The target is [ribosomal protein bS18]-alanine N-acetyltransferase from a Gammaproteobacteria bacterium.

Target sequence: MTPECMTLADVPRVAFIESRVSLSPWSQAIFRDCLKAKYHCWVYRADQVSAYLVLSCAAEEAHLLNIAVDPKEQGKGLGGKFLDFAIAQGREERVRRIFLEVRPSNRRAQALYRSRGFALLHERKDYYGPPHPENALVFFLDL

Starting binder sequence: SKRKLLSQRLMAEFRPSIDFREIDKDEALELFERRLDSFVDDYVALTGADKDEVRDDFKDFIDEYLDEQFESGAGEFSILEFVEKALDYFD

The two are predicted to dock like this:
Amino acid sequence: MTPECMTLADVPRVAFIESRVSLSPWSQAIFRDCLKAKYHCWVYRADQVSAYLVLSCAAEEAHLLNIAVDPKEQGKGLGGKFLDFAIAQGREERVRRIFLEVRPSNRRAQALYRSRGFALLHERKDYYGPPHPENALVFFLDL
Amino acid sequence: SKRKLLSQRLMAEFRPSIDFREIDKDEALELFERRLDSFVDDYVALTGADKDEVRDDFKDFIDEYLDEQFESGAGEFSILEFVEKALDYFD
């Protein structure tokens, strides 16, 4: 199945998934702002949205700002396929490096990123705020 | 362009889900100031500007921005609006 462009109609469902998978969930307003800013916002639709990503590309850099899979659809390799798609989008945009942040406590996501060649760059202190404060690990991938 | 790169960095730094109707200004200020150093570092790295000056300017901008949001009775935080206003303030 092929990812599709996120639309305003997707935002309520995307935000619902976000509220279930994130310790610091984005609001609908943030997703709408990303669409207005023309970031690369994609969804994976079966019967309904089951995964989404937001990628920002500027000059030679990209930032994977968000990527998530509906808990009910996890364990099917969809996260890896969607990460591969994000990397491919970066290459299409002629990006030389992709950055992302991840909680140290999110070992599953870290393992996925490492499996695709992402490496640890540094750590940002107190990056994630209340109610679940945590540093961020900054990962990068050279294309 | 530098503006697009800074916009990208600011949007990465300010991802909180905030509804101004549910918190007060002191709480909002704390949330925004926690992310201040990351933005300042990115801005200095991209522009070469003086770090202390940038920090002071961003603190002033945040205070003014939050006053405006609370006085207008704003609802959900708009990261795009915040970023555009911040970049205009630094121009």

Every structure and every verdict on binding here comes from computation, not from experiment.

What happens with Arg35Glu/Ile79Ala, where binder Arg35 grazes target Tyr127 and Gly129, and binder Ile79 rests on target Ile30? The variant ranks lower than the starting design, which remains the current lead. The model finds no reliable bound arrangement, so either the charge reversal or the smaller hydrophobic side chain could be responsible.

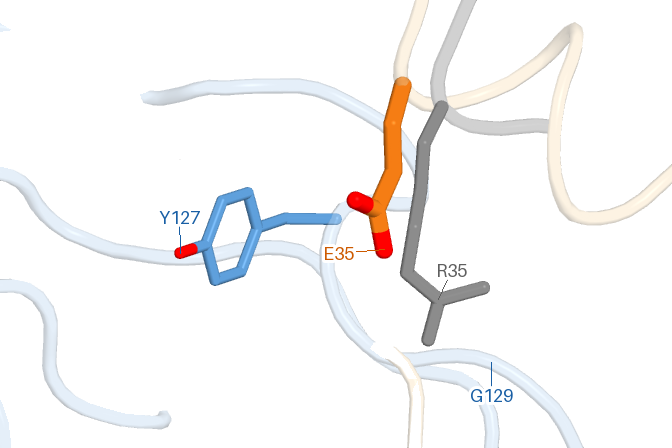
Arg35Glu near target Tyr127 and Gly129, with the old side chain gray, the new one orange and target residues blue. The close-ups each come from a single predicted structure, whose polar contacts are dashed; the text goes by what most predictions agree on, which may be fewer bonds.

Binder Leu5 touches target Ala59, while Arg15 lies against target Trp26 and hydrogen-bonds to Tyr127 and the Leu65 backbone. How does Leu5Phe/Arg15Gln fare? It is computed to be unfavorable, with an uncertain placement. Shorter, uncharged glutamine may fail to reach arginine's partners, though the bulkier phenylalanine could also matter.

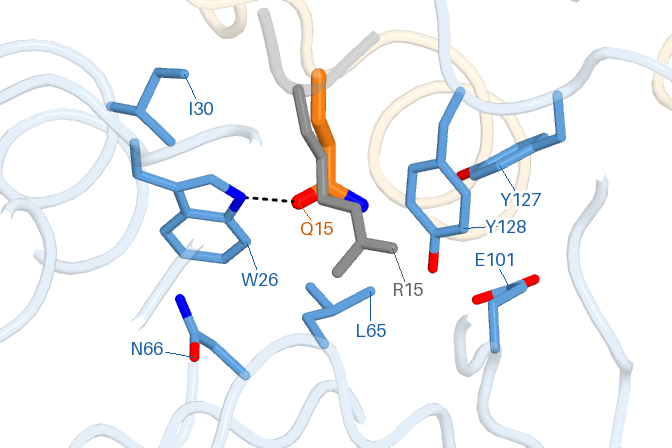
Arg15Gln with target Trp26, Leu65, Glu101 and Tyr127.

What about Leu5Met/Ser7Val/Glu76Ala, given that Leu5 meets target Ala59, and Ser7 and Glu76 only brush target Tyr39 and Ser27? By the model, this variant is less likely to bind. It has no dependable pose, and the modest original contacts do not explain the loss.

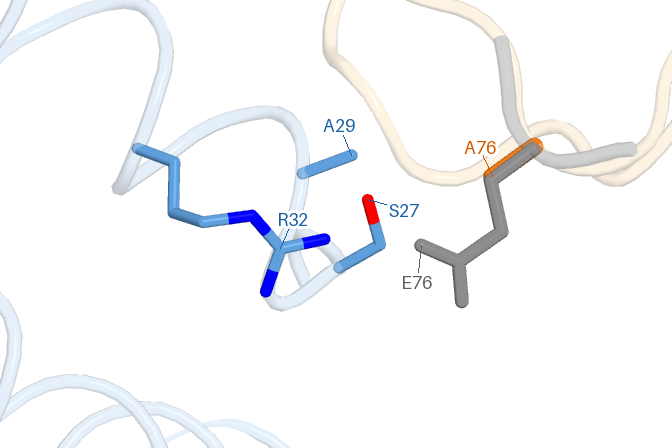
Glu76Ala near target Ser27, Ala29 and Arg32, with the variant overlaid on the earlier pose.

Met11, in the binder's first helix, contacts target Tyr39, and Ile79, in its fourth, contacts target Ile30. What does Met11Phe/Ile79Pro do? It ranks far higher and becomes the current lead. Phe11 reaches target Trp26, Cys34, Tyr39 and Leu65, Pro79 keeps the Ile30 contact, and binder Gln8 adds one with target Cys57. The aromatic ring probably fills a hydrophobic patch more fully, while proline may steady the start of its helix; their shares cannot be separated.

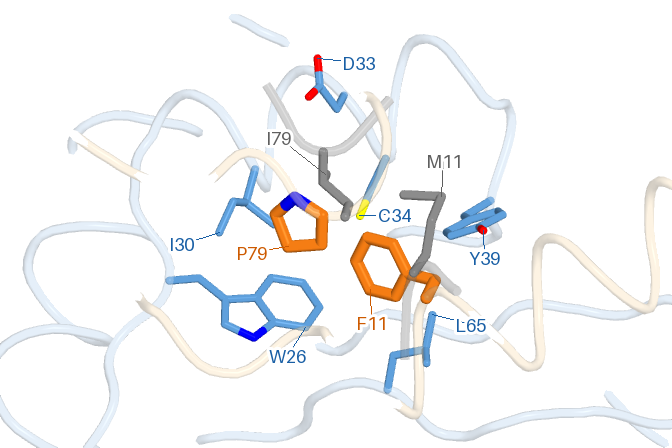
Met11Phe/Ile79Pro with target Trp26, Ile30, Cys34, Tyr39 and Leu65.

Binder Arg15 now also forms a salt bridge with target Glu101, Arg35 hydrogen-bonds to the target's Tyr127 backbone, and Leu80 leans on target Asp33. Where does Arg15Phe/Arg35Glu/Leu80His land? Far below the current lead, and without a trustworthy pose. Phenylalanine cannot supply arginine's charge or hydrogen bonds, nor can glutamate donate to a backbone oxygen, so several losses may add up.

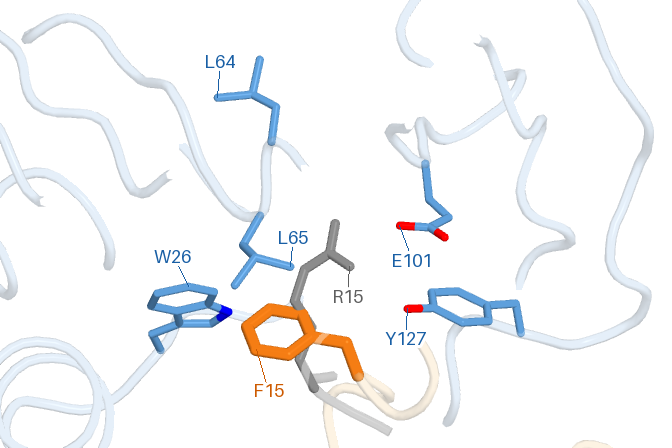
Arg15Phe with target Trp26, Leu65, Glu101 and Tyr127.

How does Gln8Met/Glu64Lys/Glu76Asp compare, when Gln8 hydrogen-bonds to target Ser56 and nearby backbone, Glu64 has no lasting contact, and Glu76 hydrogen-bonds to target Ser27? The change is computed to be favorable, and all three mutations join the current lead. Met8 lies across target Ser56, Cys57, Ala58, Glu61 and His63. Lys64 stays out of contact, Asp76 only skims Ser27, and binder Leu5 loses target Ala58. A flexible nonpolar chain may suit this strand surface because it costs less to shed its water, but Met8 is not tested alone.

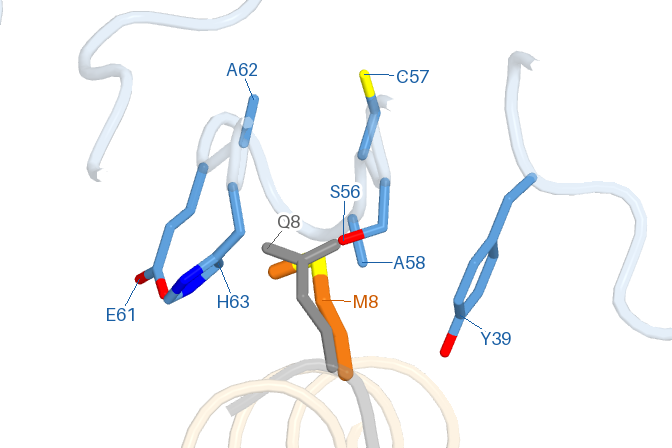
Gln8Met with target Ser56, Cys57, Ala58, Glu61 and His63.

Binder Arg15 pairs with target Glu101, Pro79 sits on target Ile30, and Leu80 touches target Asp33 and Ala37. What follows from Arg15Trp/Pro79Ile/Leu80Glu? The model makes binding much less likely and cannot place the binder securely. Tryptophan gives up the salt bridge, and Glu80 would bring negative charge close to Asp33, both plausible costs.

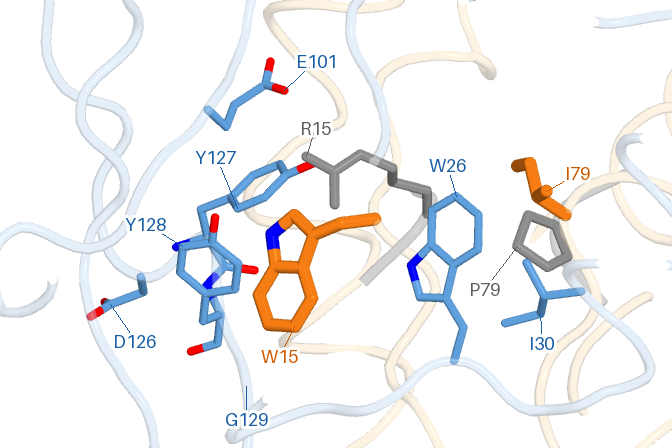
Arg15Trp/Pro79Ile near target Trp26, Ile30, Glu101 and Tyr127, with the variant overlaid on the earlier pose.

Binder Arg9, Glu13 and Arg15 form salt bridges with target Glu61, Arg124 and Glu101, respectively. How does Arg9Glu/Glu13Lys/Arg15Ile rank? It ranks far lower, with no convincing bound structure. Two charge pairs would become repulsive and the third would vanish, although the result does not show which matters most.

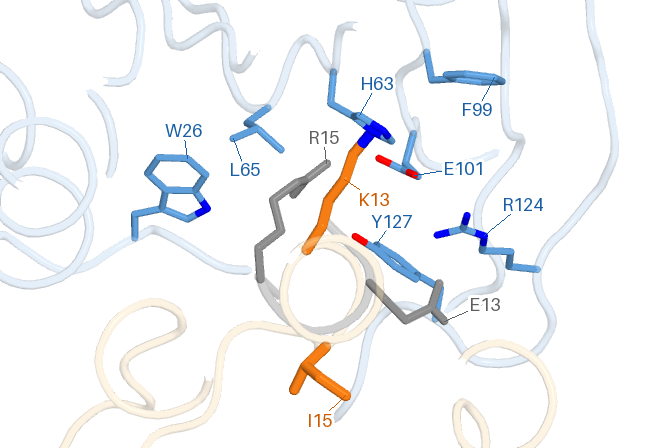
Glu13Lys/Arg15Ile near target Trp26, Glu101, Arg124 and Tyr127, with the variant overlaid on the earlier pose.

What is the effect of Ser7Asp/Arg9Val/Arg34Tyr, where Ser7 grazes target Tyr39, and Arg9 and Arg34 pair with target Glu61 and Asp126? It is computed to be unfavorable. The binder shifts: Asp7 hydrogen-bonds to target Tyr39 and Ser56, Val9 has no steady partner, and Tyr34 meets target Gly129 and Pro130. Binder residues 3, 6 and 10 gain Tyr39, but Leu5 and Met8 lose strand or loop contacts. The gains apparently do not repay these losses and the two missing salt bridges.

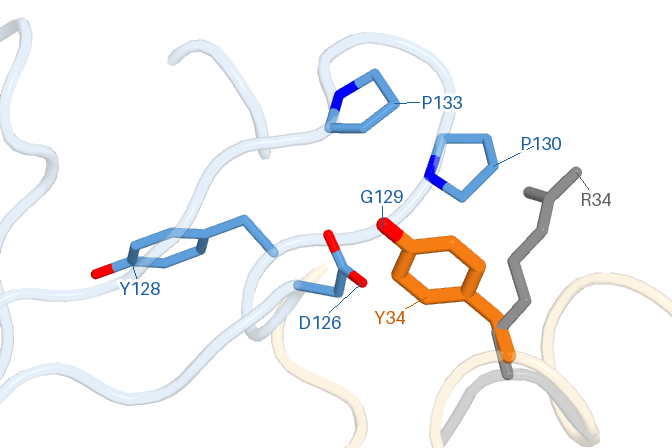
Arg34Tyr near target Asp126, Gly129 and Pro130, with the old binder overlaid on the new pose.

Binder Lys4 rests on target Ala58, Phe11 on target Cys34, Tyr39 and Leu65, and Phe77 lightly on target Ile30. What comes of Lys4Gln/Phe11Ile/Phe77Gly? The variant falls far down the ranking. Ile11 keeps Tyr39 and Leu65 but misses Cys34, Gln4 and Gly77 make only faint contact, and binder Leu80 gains Tyr39. Isoleucine probably underfills the ring's space, and glycine may loosen the binder's loop.

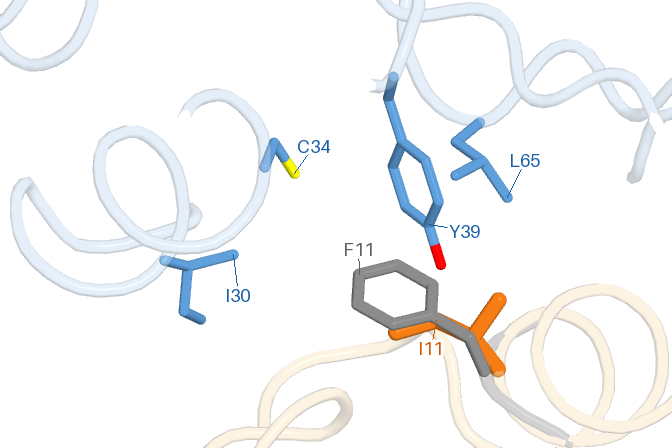
Phe11Ile with target Ile30, Cys34, Tyr39 and Leu65.

How does Met8Asn/Arg9Gln/Arg34Tyr do, with Met8 spread over the target's strands and the arginines paired to target Glu61 and Asp126? It is less likely to bind, by the model. Asn8 hydrogen-bonds to target Tyr39 and the Cys57 backbone, Gln9 hydrogen-bonds to Glu61, and Tyr34 hardly reaches target Arg124 and Asp126. These neutral bonds seem a poor trade for broad packing and charge pairing.

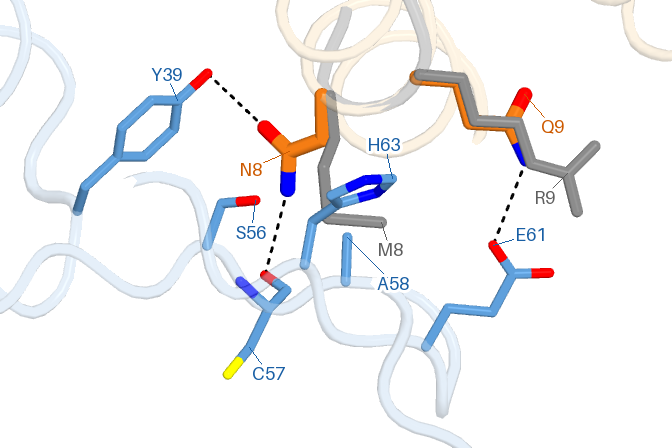
Met8Asn/Arg9Gln with target Tyr39, Cys57, Glu61 and His63.

Binder Pro16 lies against target Tyr127, while Ser38 and Asp60 have no stable target partners. What does Pro16Ile/Ser38Asn/Asp60Arg bring? It is computed to be strongly favorable and takes over as the current lead. Ile16 brushes target Ile30, Asn38 contacts target Arg124, and Arg60 touches nothing steadily. Binder Phe11 gains target Asp33, Leu80 gains target Lys36 and a backbone hydrogen bond to Asp33, and Arg34 loses its salt bridge. Removing proline may let the binder seat better, but no single mutation can be credited.

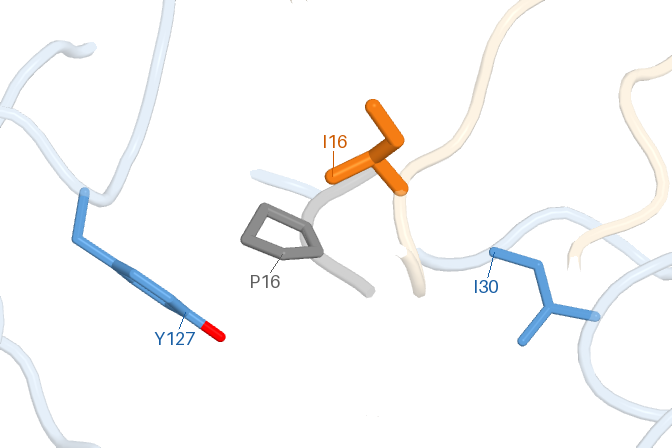
Pro16Ile with target Ile30 and Tyr127.

What about Lys4Glu/Asp26Glu/Gln69Lys, of which only Lys4 has a steady contact, with target Ala58? The ranking is essentially unchanged, and the current lead stays. Glu4 just grazes Ala58 and the other two remain out of contact, suggesting that lysine's contribution is small.

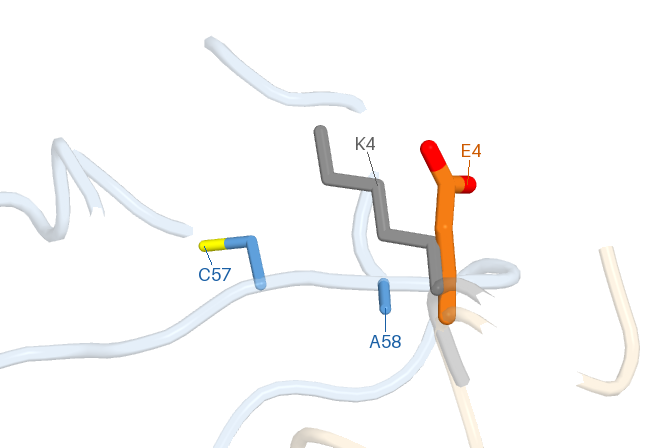
Lys4Glu beside target Cys57 and Ala58.

Binder Glu13 pairs with target Arg124, and loop residue Asp76 skims target Ala29. How does Glu13Pro/Asp76Arg turn out? It ranks lower. Pro13 only brushes target Tyr127, Arg76 settles on target Ser27, and binder Leu5 loses target Glu61. Proline may distort the first helix, though the lost salt bridge or Arg76 could contribute.

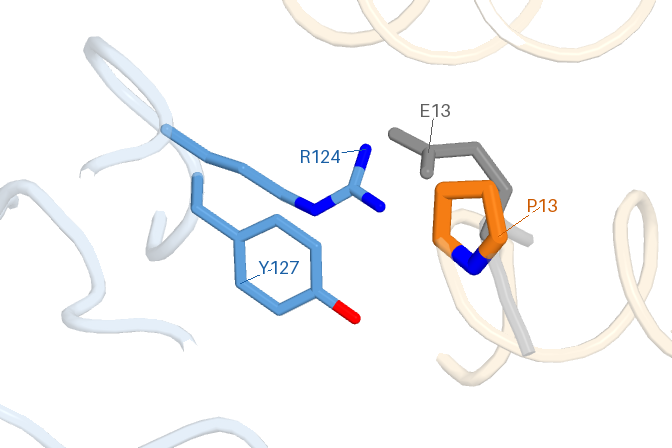
Glu13Pro near target Arg124 and Tyr127.

Where does Glu13Ile/Leu36Ala rank, with Glu13 bridging to target Arg124 and Leu36 lacking a regular target contact? It comes out about level and is not kept. Ile13 lightly touches target Tyr127, and Ala36 has no partner. The salt bridge thus looks dispensable, pointing to proline or Arg76 as the previous variant's problem.

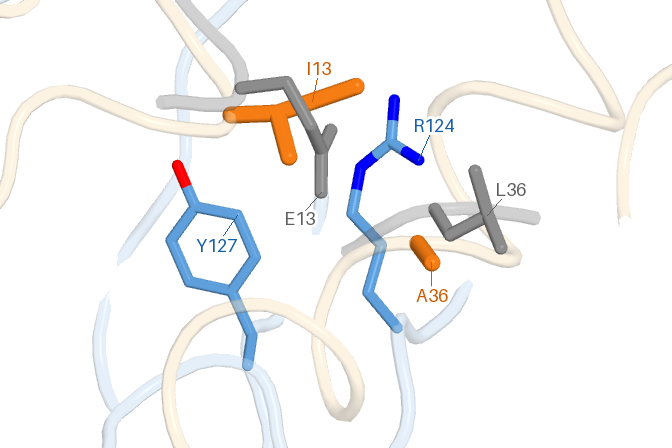
Glu13Ile/Leu36Ala, with target Arg124 and Tyr127.

Binder Arg15 engages target Trp26, Leu65, Glu101 and Tyr127, whereas loop residue Ala49 engages none. What does Arg15Ala/Ala49Lys do? It is computed to be highly unfavorable. The binder moves, and neither new residue holds a target contact. Since position 49 is off the interface before and after, losing arginine's network is the likeliest cause.

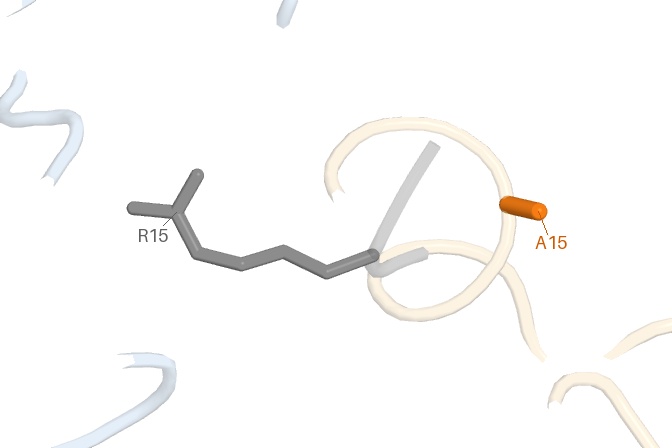
Arg15Ala, with the old binder overlaid on the new pose and no target residue near enough to draw.

How does Glu13Ile/Gln69Lys/Phe77Tyr fare, when Glu13 pairs with target Arg124, Gln69 has no steady partner and Phe77 grazes target Ala29? Predicted binding is about the same, so the current lead stands. Ile13 skims target Tyr127, Lys69 stays clear, Tyr77 still grazes Ala29, and binder Arg34 gains target Gly129. Again, the Glu13 salt bridge appears optional.

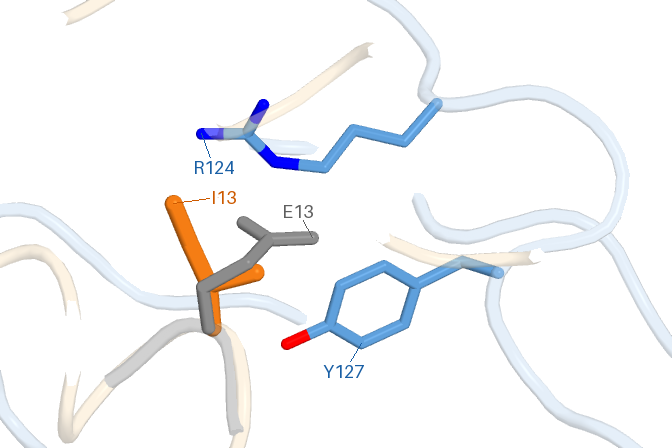
Glu13Ile near target Arg124 and Tyr127.

Binder Leu5 contacts target Ala59 and Glu61, and Leu80 contacts target Asp33, Lys36 and Ala37. What results from Leu5Met/Leu80Phe? By the model, it is much less likely to bind. Met5 loses Ala59, while Phe80 keeps all of leucine's partners and its backbone hydrogen bond. So small a change in contacts does not explain so large a drop.

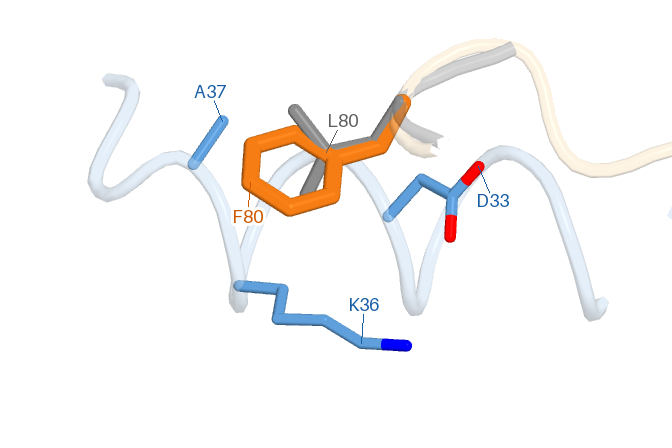
Leu80Phe with target Asp33, Lys36 and Ala37.

What happens with Ala12Tyr/Glu13Pro/Arg15Gln, where Ala12 touches target His63 and Tyr127, Glu13 pairs with target Arg124, and Arg15 links target Trp26, Leu65, Glu101 and Tyr127? The variant ranks lower. Tyr12 adds Leu65, Arg124 and a hydrogen bond to Glu101, Pro13 only brushes Tyr127, and Gln15 holds just Trp26. Binder Met8 gains His63, and Asn38 hydrogen-bonds to Arg124. Tyrosine may partly stand in for arginine, but apparently not enough to offset its loss and the proline.

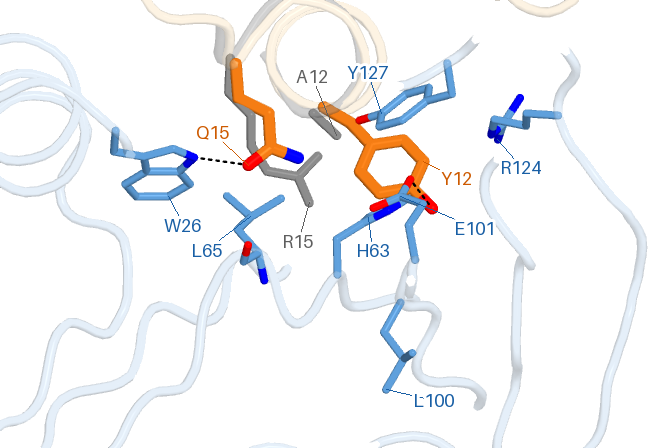
Arg15Gln/Ala12Tyr with target Trp26, His63, Leu65, Glu101, Arg124 and Tyr127.

The best design carries Gln8Met/Met11Phe/Pro16Ile/Ser38Asn/Asp60Arg/Glu64Lys/Glu76Asp/Ile79Pro. It ranks far higher than the start, and its interface is predicted with confidence.

Final binder sequence: SKRKLLSMRLFAEFRISIDFREIDKDEALELFERRLDNFVDDYVALTGADKDEVRDDFKRFIDKYLDEQFESGAGDFSPLEFVEKALDYFD

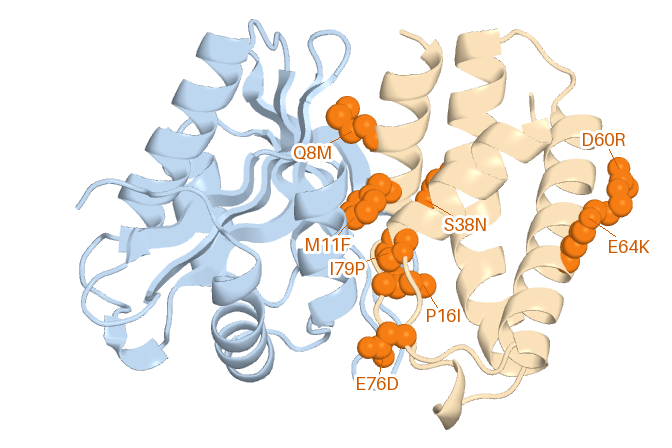
The final complex, with the target pale blue, the binder pale orange and side chains that differ from the start as orange spheres.

The predictions favor a binder whose first helix carries the interface. Position 15 calls for arginine, which packs against target Trp26 and Leu65 while bonding to Glu101 and Tyr127; every variant replacing it ranks lower. Position 11 appears to want an aromatic ring among target Ile30, Cys34, Tyr39 and Leu65, position 8 a long nonpolar chain along target Ser56 to Glu61, and position 9 a positive charge facing Glu61. In support, binder Pro79 and Leu80 cover the target helix from Ile30 to Ala37, Leu5 meets target Ala59, and Arg35 and Asn38 reach target Tyr127 and Arg124.

The model tolerates glutamate at binder position 4, isoleucine at 13 and tyrosine at 77. It disfavors variants that replace Leu5 or Leu80, shrink Phe11, strip the positive charge from Arg9 or Arg35, or put proline at 13, although each of these verdicts comes from mutations made in combination.